# Reading the interface between a nanobody and a UPF0102 protein

The starting design is a 120-residue nanobody that lies mainly against a helical surface of its target, the UPF0102 protein DES45_104417 from Hyphomicrobiales. All structures and changes in binding described here come from computer prediction, and none is measured in the lab.

Target sequence: MRNALERRRATFLRGLGAERVALLFLLMKGYRPLARRYAAAGGEIDLIVMRGDTIAFVEVKARGLMDDALAAITPAKRRRFSRAARAWLSRHPWAATKTWRADAVFVAPRRWPRHLPAAFELEMS

Starting nanobody: QVQLQESGGGLVQPGGSLRLSCAASGSISSILGMGWYRQAPGKQREQVATIPFDGSTYYADSVKGRFTISRDNAKNTVYLQMNSLKPEDTAVYYCNAYVLRSSGDIVESWGQGTQVTVSS

Here is the predicted structure of the unmutated complex.
Amino acid sequence: MRNALERRRATFLRGLGAERVALLFLLMKGYRPLARRYAAAGGEIDLIVMRGDTIAFVEVKARGLMDDALAAITPAKRRRFSRAARAWLSRHPWAATKTWRADAVFVAPRRWPRHLPAAFELEMS
Amino acid sequence: QVQLQESGGGLVQPGGSLRLSCAASGSISSILGMGWYRQAPGKQREQVATIPFDGSTYYADSVKGRFTISRDNAKNTVYLQMNSLKPEDTAVYYCNAYVLRSSGDIVESWGQGTQVTVSS
């Protein structure tokens, strides 16, 4: 009975797509969505979420090993991501008093996601 | 289309216990997880405990060790066992469900809430 439920859950999660699985996982941890697929200033952010005093700008990685996925967040990608984060913040002045963080969520087949808070530094200047 | 009905709230002395129940009906096959949130007067609604479909549990730090979330799959009901209650636990407690819509969006369905009052 347990194995049948686990197999159904794994199949269901696989069918949702990586960004939806990441969003569900973050919702379960108490985060609230502010934006999805935000694009601005030549960059893109998969999810923008908030919990308490923290705003997290989230990169979702759906492929490969975690070490490879972290390496794929190159300095150029970090700069583009940070530009989009600054653009979002400029349009939401209320967020100026919050703590800003760049996070990653790693989604692999048949596995519950892994959330890495503060996966890299935002370049805010 | 998910309907949630909470029960079990009430007035209790500090140190006491309550058990909240939330029964889900409607499109229950679309539910990805359920949880309990609470809102005290003048405060924002905050997570208390959640239980996704796989049975993992997540708790707010302020309730760890005192509250336990559980699920009865046959009844589509989640419970919140609240022990060692404190005046700070006074709030309206809301059940929610994380629901997958046909559009692919994940949305939240909410119950009406049940009052828990812990008074000295």

Residues are numbered sequentially along each chain, without an antibody numbering scheme.

The binder's L32 in CDR1 and Y98, L100 and I106 in CDR3 cover a hydrophobic patch formed by the target's F12, L16, L24, L27 and M28. Binder T50, P52 and Y58 in CDR2 gather around target M28, while framework Q47 hydrogen-bonds to its backbone. At the edges, binder D54, G104 and D105 meet target R9, R20 and R36, respectively.

Each variant is built on and compared with the baseline, the best design up to that point. All substitutions are in the binder.

## 1. Positions 50, 58 and 98

What happens when T50->F and Y58->S in CDR2 are combined with Y98->D in CDR3?

Result: Predicted binding is weaker, and the baseline stays. All three original residues touch target M28, and Y98 also covers target L24 and L27. The variant has no reliable pose, so its contacts are unknown. Burying aspartate against leucines is plausibly costly, but the added bulk at 50 or the lost ring at 58 could also contribute.

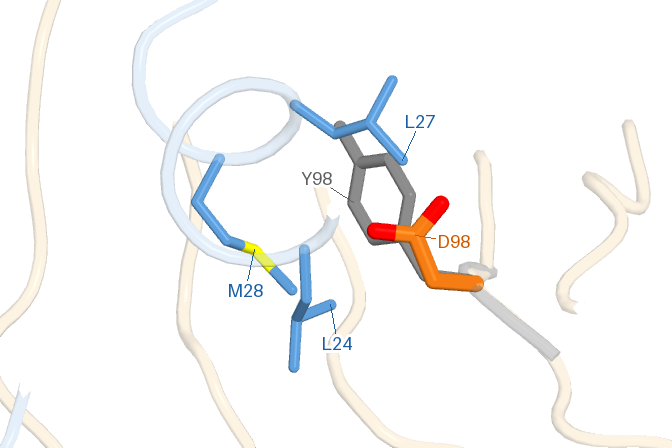
Y98->D, overlaid on the baseline pose near target L24, L27 and M28, with the old side chain gray, the new one orange and target residues blue. Throughout, dashed lines are the polar contacts of just the one model drawn; only those that persist from model to model count as bonds in the text.

## 2. Positions 105 and 106

How does the binder fare with D105->L and I106->A in CDR3?

Result: The pair is computed to be unfavorable and is dropped. Binder D105 forms a salt bridge with target R36, and I106 rests against target R20 and L24. Leucine cannot supply the charge, and alanine offers much less surface. Either loss might explain why the model cannot place this variant with confidence.

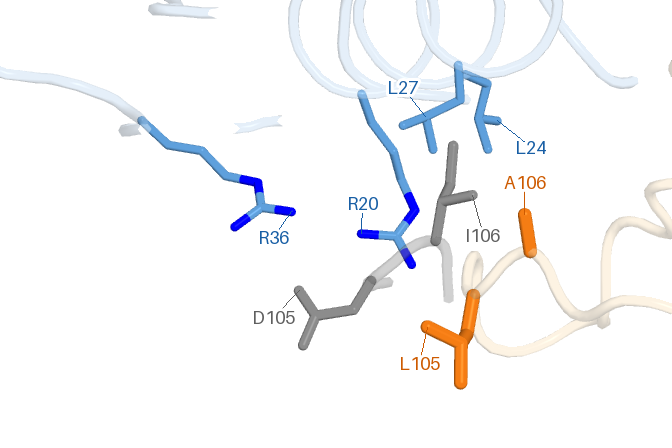
I106->A and D105->L, with target R20, L24, L27 and R36.

## 3. Positions 33, 52 and 98

What follows from G33->W in CDR1, P52->I in CDR2 and Y98->V in CDR3?

Result: This variant is expected to be a weaker binder and is set aside. In the baseline, G33 grazes target M28, P52 sits against target M28 and W112, and Y98 spans the neighboring leucines. No dependable pose emerges. Tryptophan may crowd the site and valine may underfill it, though the three effects cannot be separated.

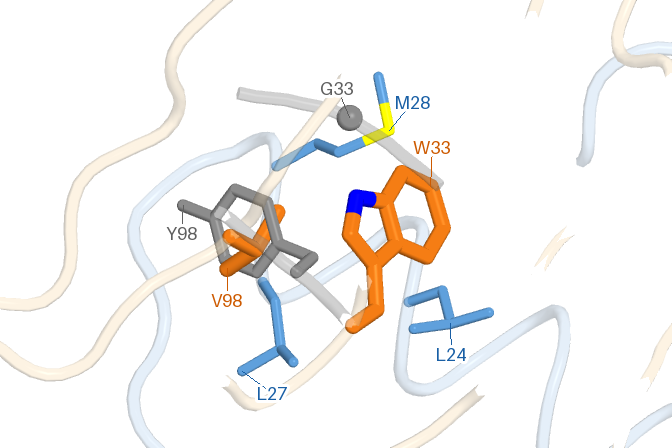
Y98->V and G33->W, with target L24, L27 and M28.

## 4. Positions 52, 54 and 104

What is the effect of P52->I and D54->Q in CDR2 together with G104->W in CDR3?

Result: Predicted binding is weaker, so none is kept. Binder P52 touches target M28 and W112, while the backbones of D54 and G104 hydrogen-bond to target R9 and R20. The variant's placement is uncertain. Glycine permits backbone shapes that tryptophan disfavors, so a distorted loop is one possible cause among several.

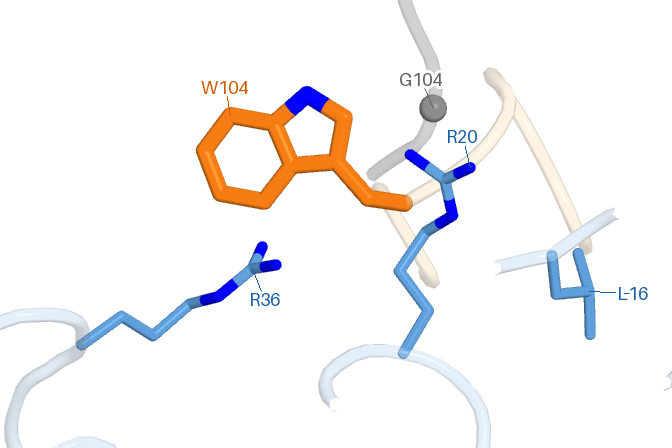
G104->W, overlaid on the baseline pose near target L16, R20 and R36.

## 5. Position 100

What does L100->G in CDR3 do on its own?

Result: The substitution is computed to be unfavorable, and leucine stays. Binder L100 lies against target F12 and L16. Glycine removes that hydrophobic side chain and makes the loop more flexible, either of which could account for the lack of a trustworthy pose.

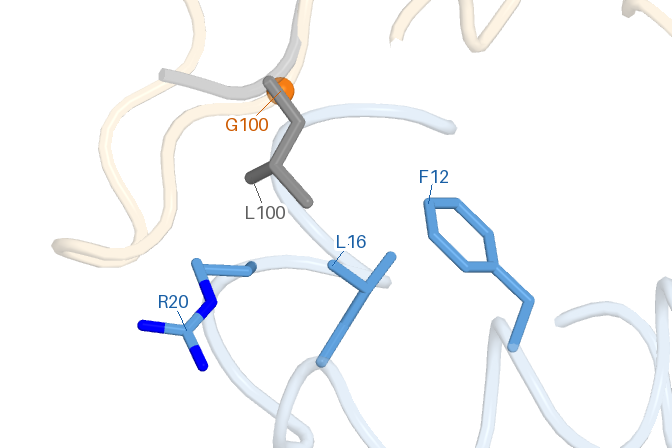
L100->G, overlaid on the baseline pose near target F12, L16 and R20.

## 6. Position 105

How does D105->W in CDR3 compare with the baseline?

Result: Predicted binding is weaker, and the variant is discarded. Tryptophan cannot make aspartate's salt bridge with target R36, and the model finds no convincing arrangement. Both replacements tried here are larger and uncharged, suggesting that a small acidic residue suits this edge.

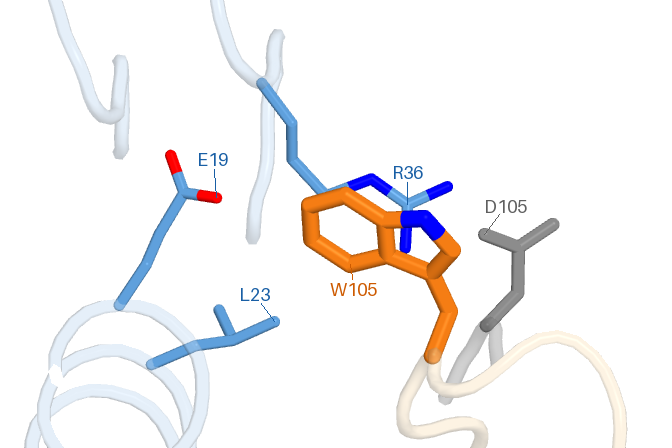
D105->W, with target E19, L23 and R36.

## 7. Positions 56, 58 and 98

What happens with S56->K and Y58->M in CDR2 plus Y98->F in CDR3?

Result: This variant is expected to be a stronger binder and becomes the baseline. Binder K56 brushes target W112, where serine had no lasting contact. M58 keeps the contacts with target F25 and M28 and adds K29. F98 still covers target L24, L27 and M28 but gives up the hydrogen bond to the L27 backbone. Elsewhere, binder D54 gains contact with target L13, and binder D105 loses its salt bridge.

A better hydrophobic fit may outweigh the lost polar contacts, but no single substitution can take the credit.

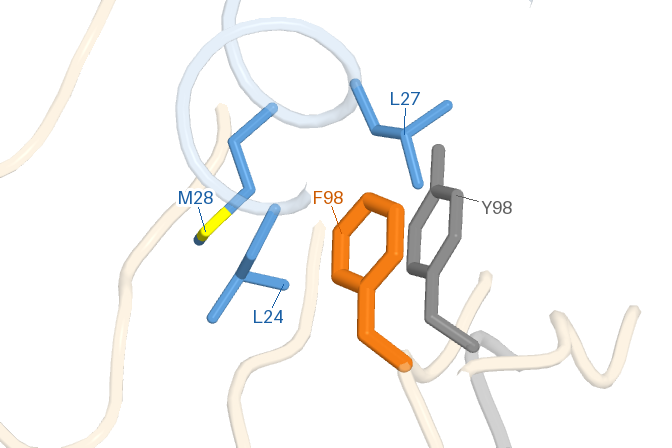
Y98->F, with target L24, L27 and M28.

## 8. Position 56

What does K56->R in CDR2 change?

Result: Predicted binding is about the same, so lysine stays. Arginine lies more fully against target W112, and binder D54 gains contact and a hydrogen bond there too. Meanwhile D54 leaves target L13, and binder L100 leaves target F12. These gains and losses may offset each other.

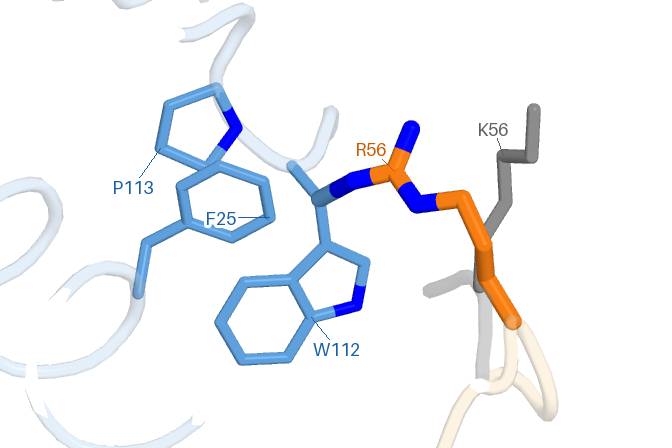
K56->R, with target F25, W112 and P113.

## 9. Positions 29, 55 and 98

How do S29->F in CDR1, G55->L in CDR2 and F98->L in CDR3 perform together?

Result: The combination is computed to be strongly unfavorable and is rejected. Binder S29 only skims target L5 and R8, G55 skims target W112, and F98 covers target L24, L27 and M28. The variant cannot be positioned reliably. Losing the ring at 98 may matter, as may forcing bulk into the two small positions.

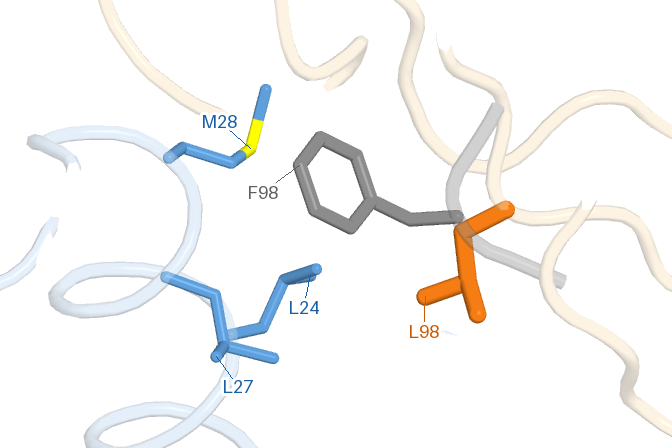
F98->L, overlaid on the baseline pose near target L24, L27 and M28.

## 10. Positions 101 and 108

What comes of R101->S and E108->Q in CDR3?

Result: Predicted binding is stronger, and both substitutions enter the baseline. Neither position touches the target consistently, before or after, so their contacts do not explain the gain. The salt bridge from binder D105 to target R36 returns, while binder D54 loses target L13. An indirect effect on the shape of CDR3 is possible.

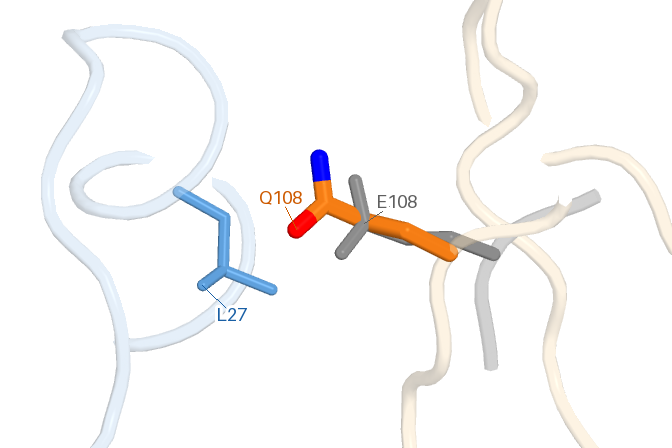
E108->Q, with target L27.

## 11. Position 29

What is the effect of S29->R in CDR1?

Result: The substitution is computed to be roughly neutral and is not retained. Serine lightly touches target R9, whereas arginine brings a positive charge close to target R8. Binder I28 loses its backbone hydrogen bond to target R9, but binder F53 and I106 gain target L5 and L23, respectively. The new contacts may compensate for any repulsion.

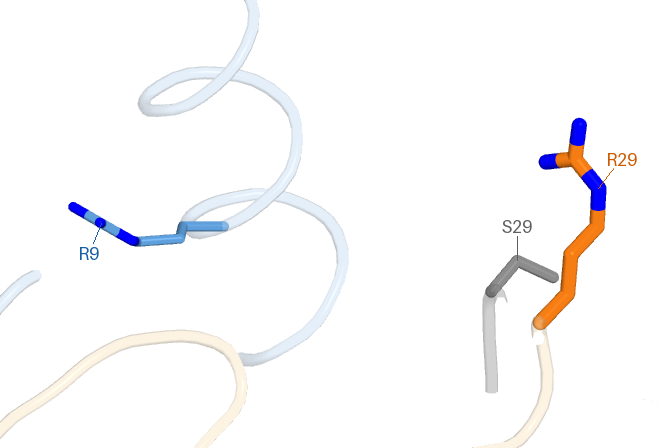
S29->R, with target R9.

## 12. Position 52

How does the binder respond to P52->A in CDR2?

Result: The substitution is computed to be favorable and is carried forward. Alanine keeps proline's contacts with target M28 and W112, but the pose shifts. Binder F53 moves from target R9 to F12, and binder D54 settles against R9 and forms a salt bridge. Binder I28 loses its hydrogen bond to target R9, and L100 loses target F12.

A smaller, less constrained residue probably lets CDR2 seat better. This would fit the weaker predictions with bulkier isoleucine, although those variants carry other substitutions.

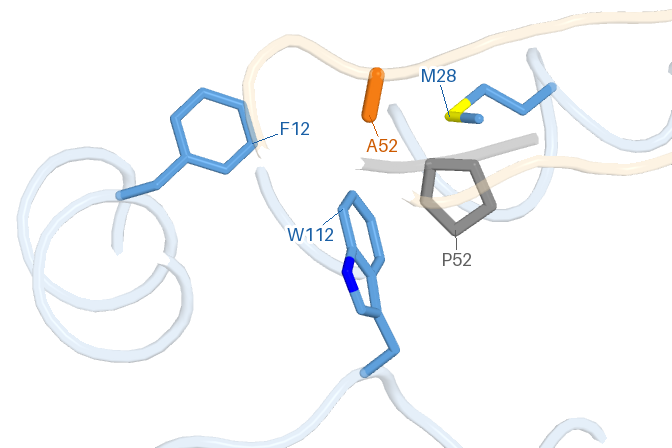
P52->A, with target F12, M28 and W112.

## 13. Position 54

What happens with D54->S in CDR2?

Result: The variant is expected to be a weaker binder, so aspartate remains. Binder D54 touches target R9, F12 and W112, with a salt bridge to R9 and a hydrogen bond to W112. Serine keeps only the F12 contact, apparently lacking the charge and reach for the rest.

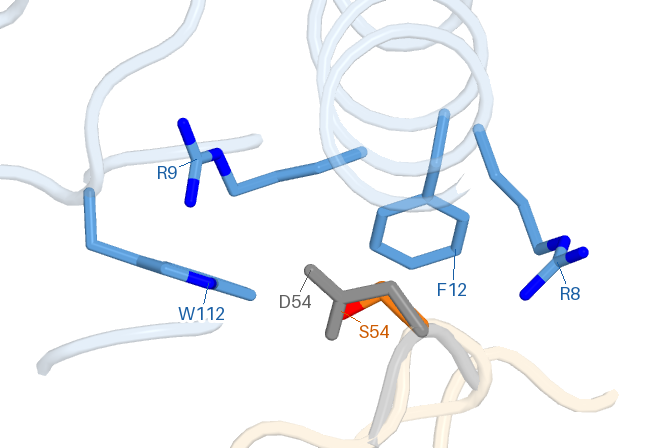
D54->S, with target R8, R9, F12 and W112.

## 14. Position 32

What does L32->E in CDR1 do?

Result: Predicted binding is weaker, and leucine is kept. Glutamate still touches target F12 and L24 but loses L16. Binder D54 also loses its salt bridge to target R9, though framework Y37 gains contact with target G30. The likely cost is placing a charge on a hydrophobic surface without a partner.

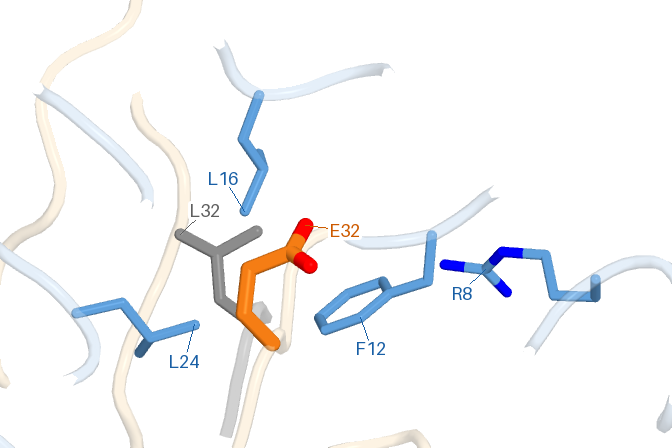
L32->E, with target R8, F12, L16 and L24.

## 15. Positions 32 and 106

How do L32->M in CDR1 and I106->E in CDR3 fare as a pair?

Result: Predicted binding is much weaker, and the baseline holds. Binder M32 keeps target L24 but loses F12 and L16. E106 stays against target L23, L24 and L27, trading contact with R20 for a salt bridge to R36. The pose shifts: binder F53 swaps target F12 for W112, and D54 separates from target R9. The new bridge seems unable to offset these losses, which cannot be assigned to either substitution alone.

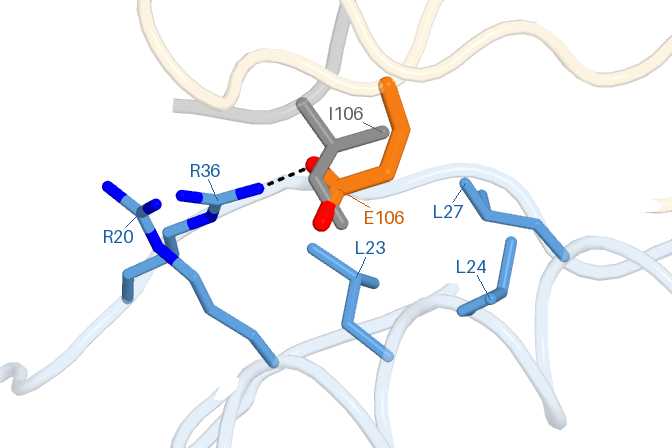
I106->E, with target R20, L23, L24, L27 and R36.

## 16. Position 106

What follows from I106->Y in CDR3?

Result: The substitution is computed to be unfavorable and is left out. Tyrosine keeps isoleucine's contacts with target R20, L23, L24 and L27 and adds a hydrogen bond to the R20 backbone. However, binder L32 loses target L16 and binder D54 loses target F12, while binder F53 gains target R9. The larger ring may disturb the fit elsewhere.

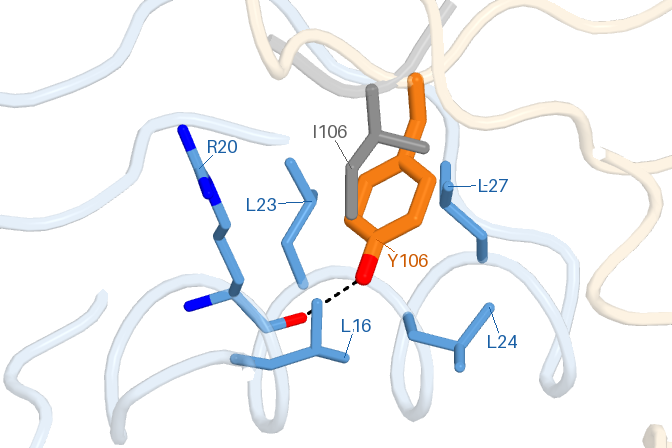
I106->Y, with target L16, R20, L23, L24 and L27.

## The final design

Variant 12 is the best overall, carrying P52->A, S56->K, Y58->M, Y98->F, R101->S and E108->Q. Its predicted binding is much stronger than that of the starting design, and its interface is modelled with confidence.

Final nanobody: QVQLQESGGGLVQPGGSLRLSCAASGSISSILGMGWYRQAPGKQREQVATIAFDGKTMYADSVKGRFTISRDNAKNTVYLQMNSLKPEDTAVYYCNAFVLSSSGDIVQSWGQGTQVTVSS

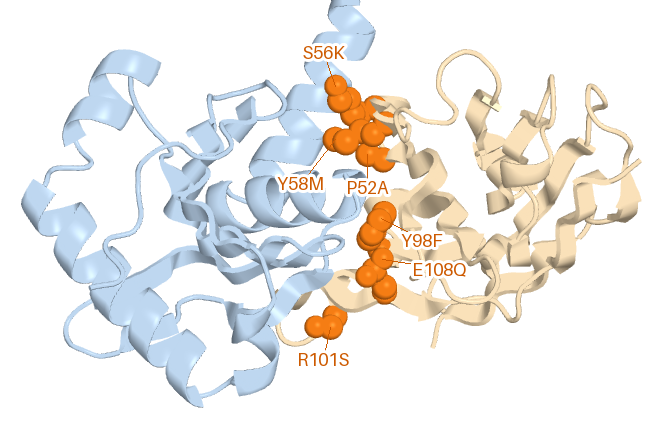
The whole final complex, with the target pale blue, the binder pale orange and side chains that differ from the start as orange spheres.

## What this target wants

The predictions favor hydrophobic cover for the target's helical patch: binder L32 on F12, L16 and L24, binder F98 on L24, L27 and M28, and binder I106 on R20, L23, L24 and L27. Binder M58 extends that cover to target F25 and K29, although its benefit, like that of F98, is never isolated.

They also favor a small alanine at binder position 52, aspartate at 54 facing target R9 and W112, and aspartate at 105 near target R36. Lysine and arginine serve about equally at 56, and the neutral pair S101 and Q108 appears to help indirectly. Binder Y37, Q47 and T50 hydrogen-bond to the target backbone at L27 or M28, and the backbones of binder F53 and G104 engage target R8 and R20.

The predictions argue against charge on the hydrophobic patch, glycine at binder position 100, bulky nonpolar residues at 105 and tyrosine at 106. An added hydrogen bond or salt bridge is not enough to predict a gain when the fit loosens elsewhere.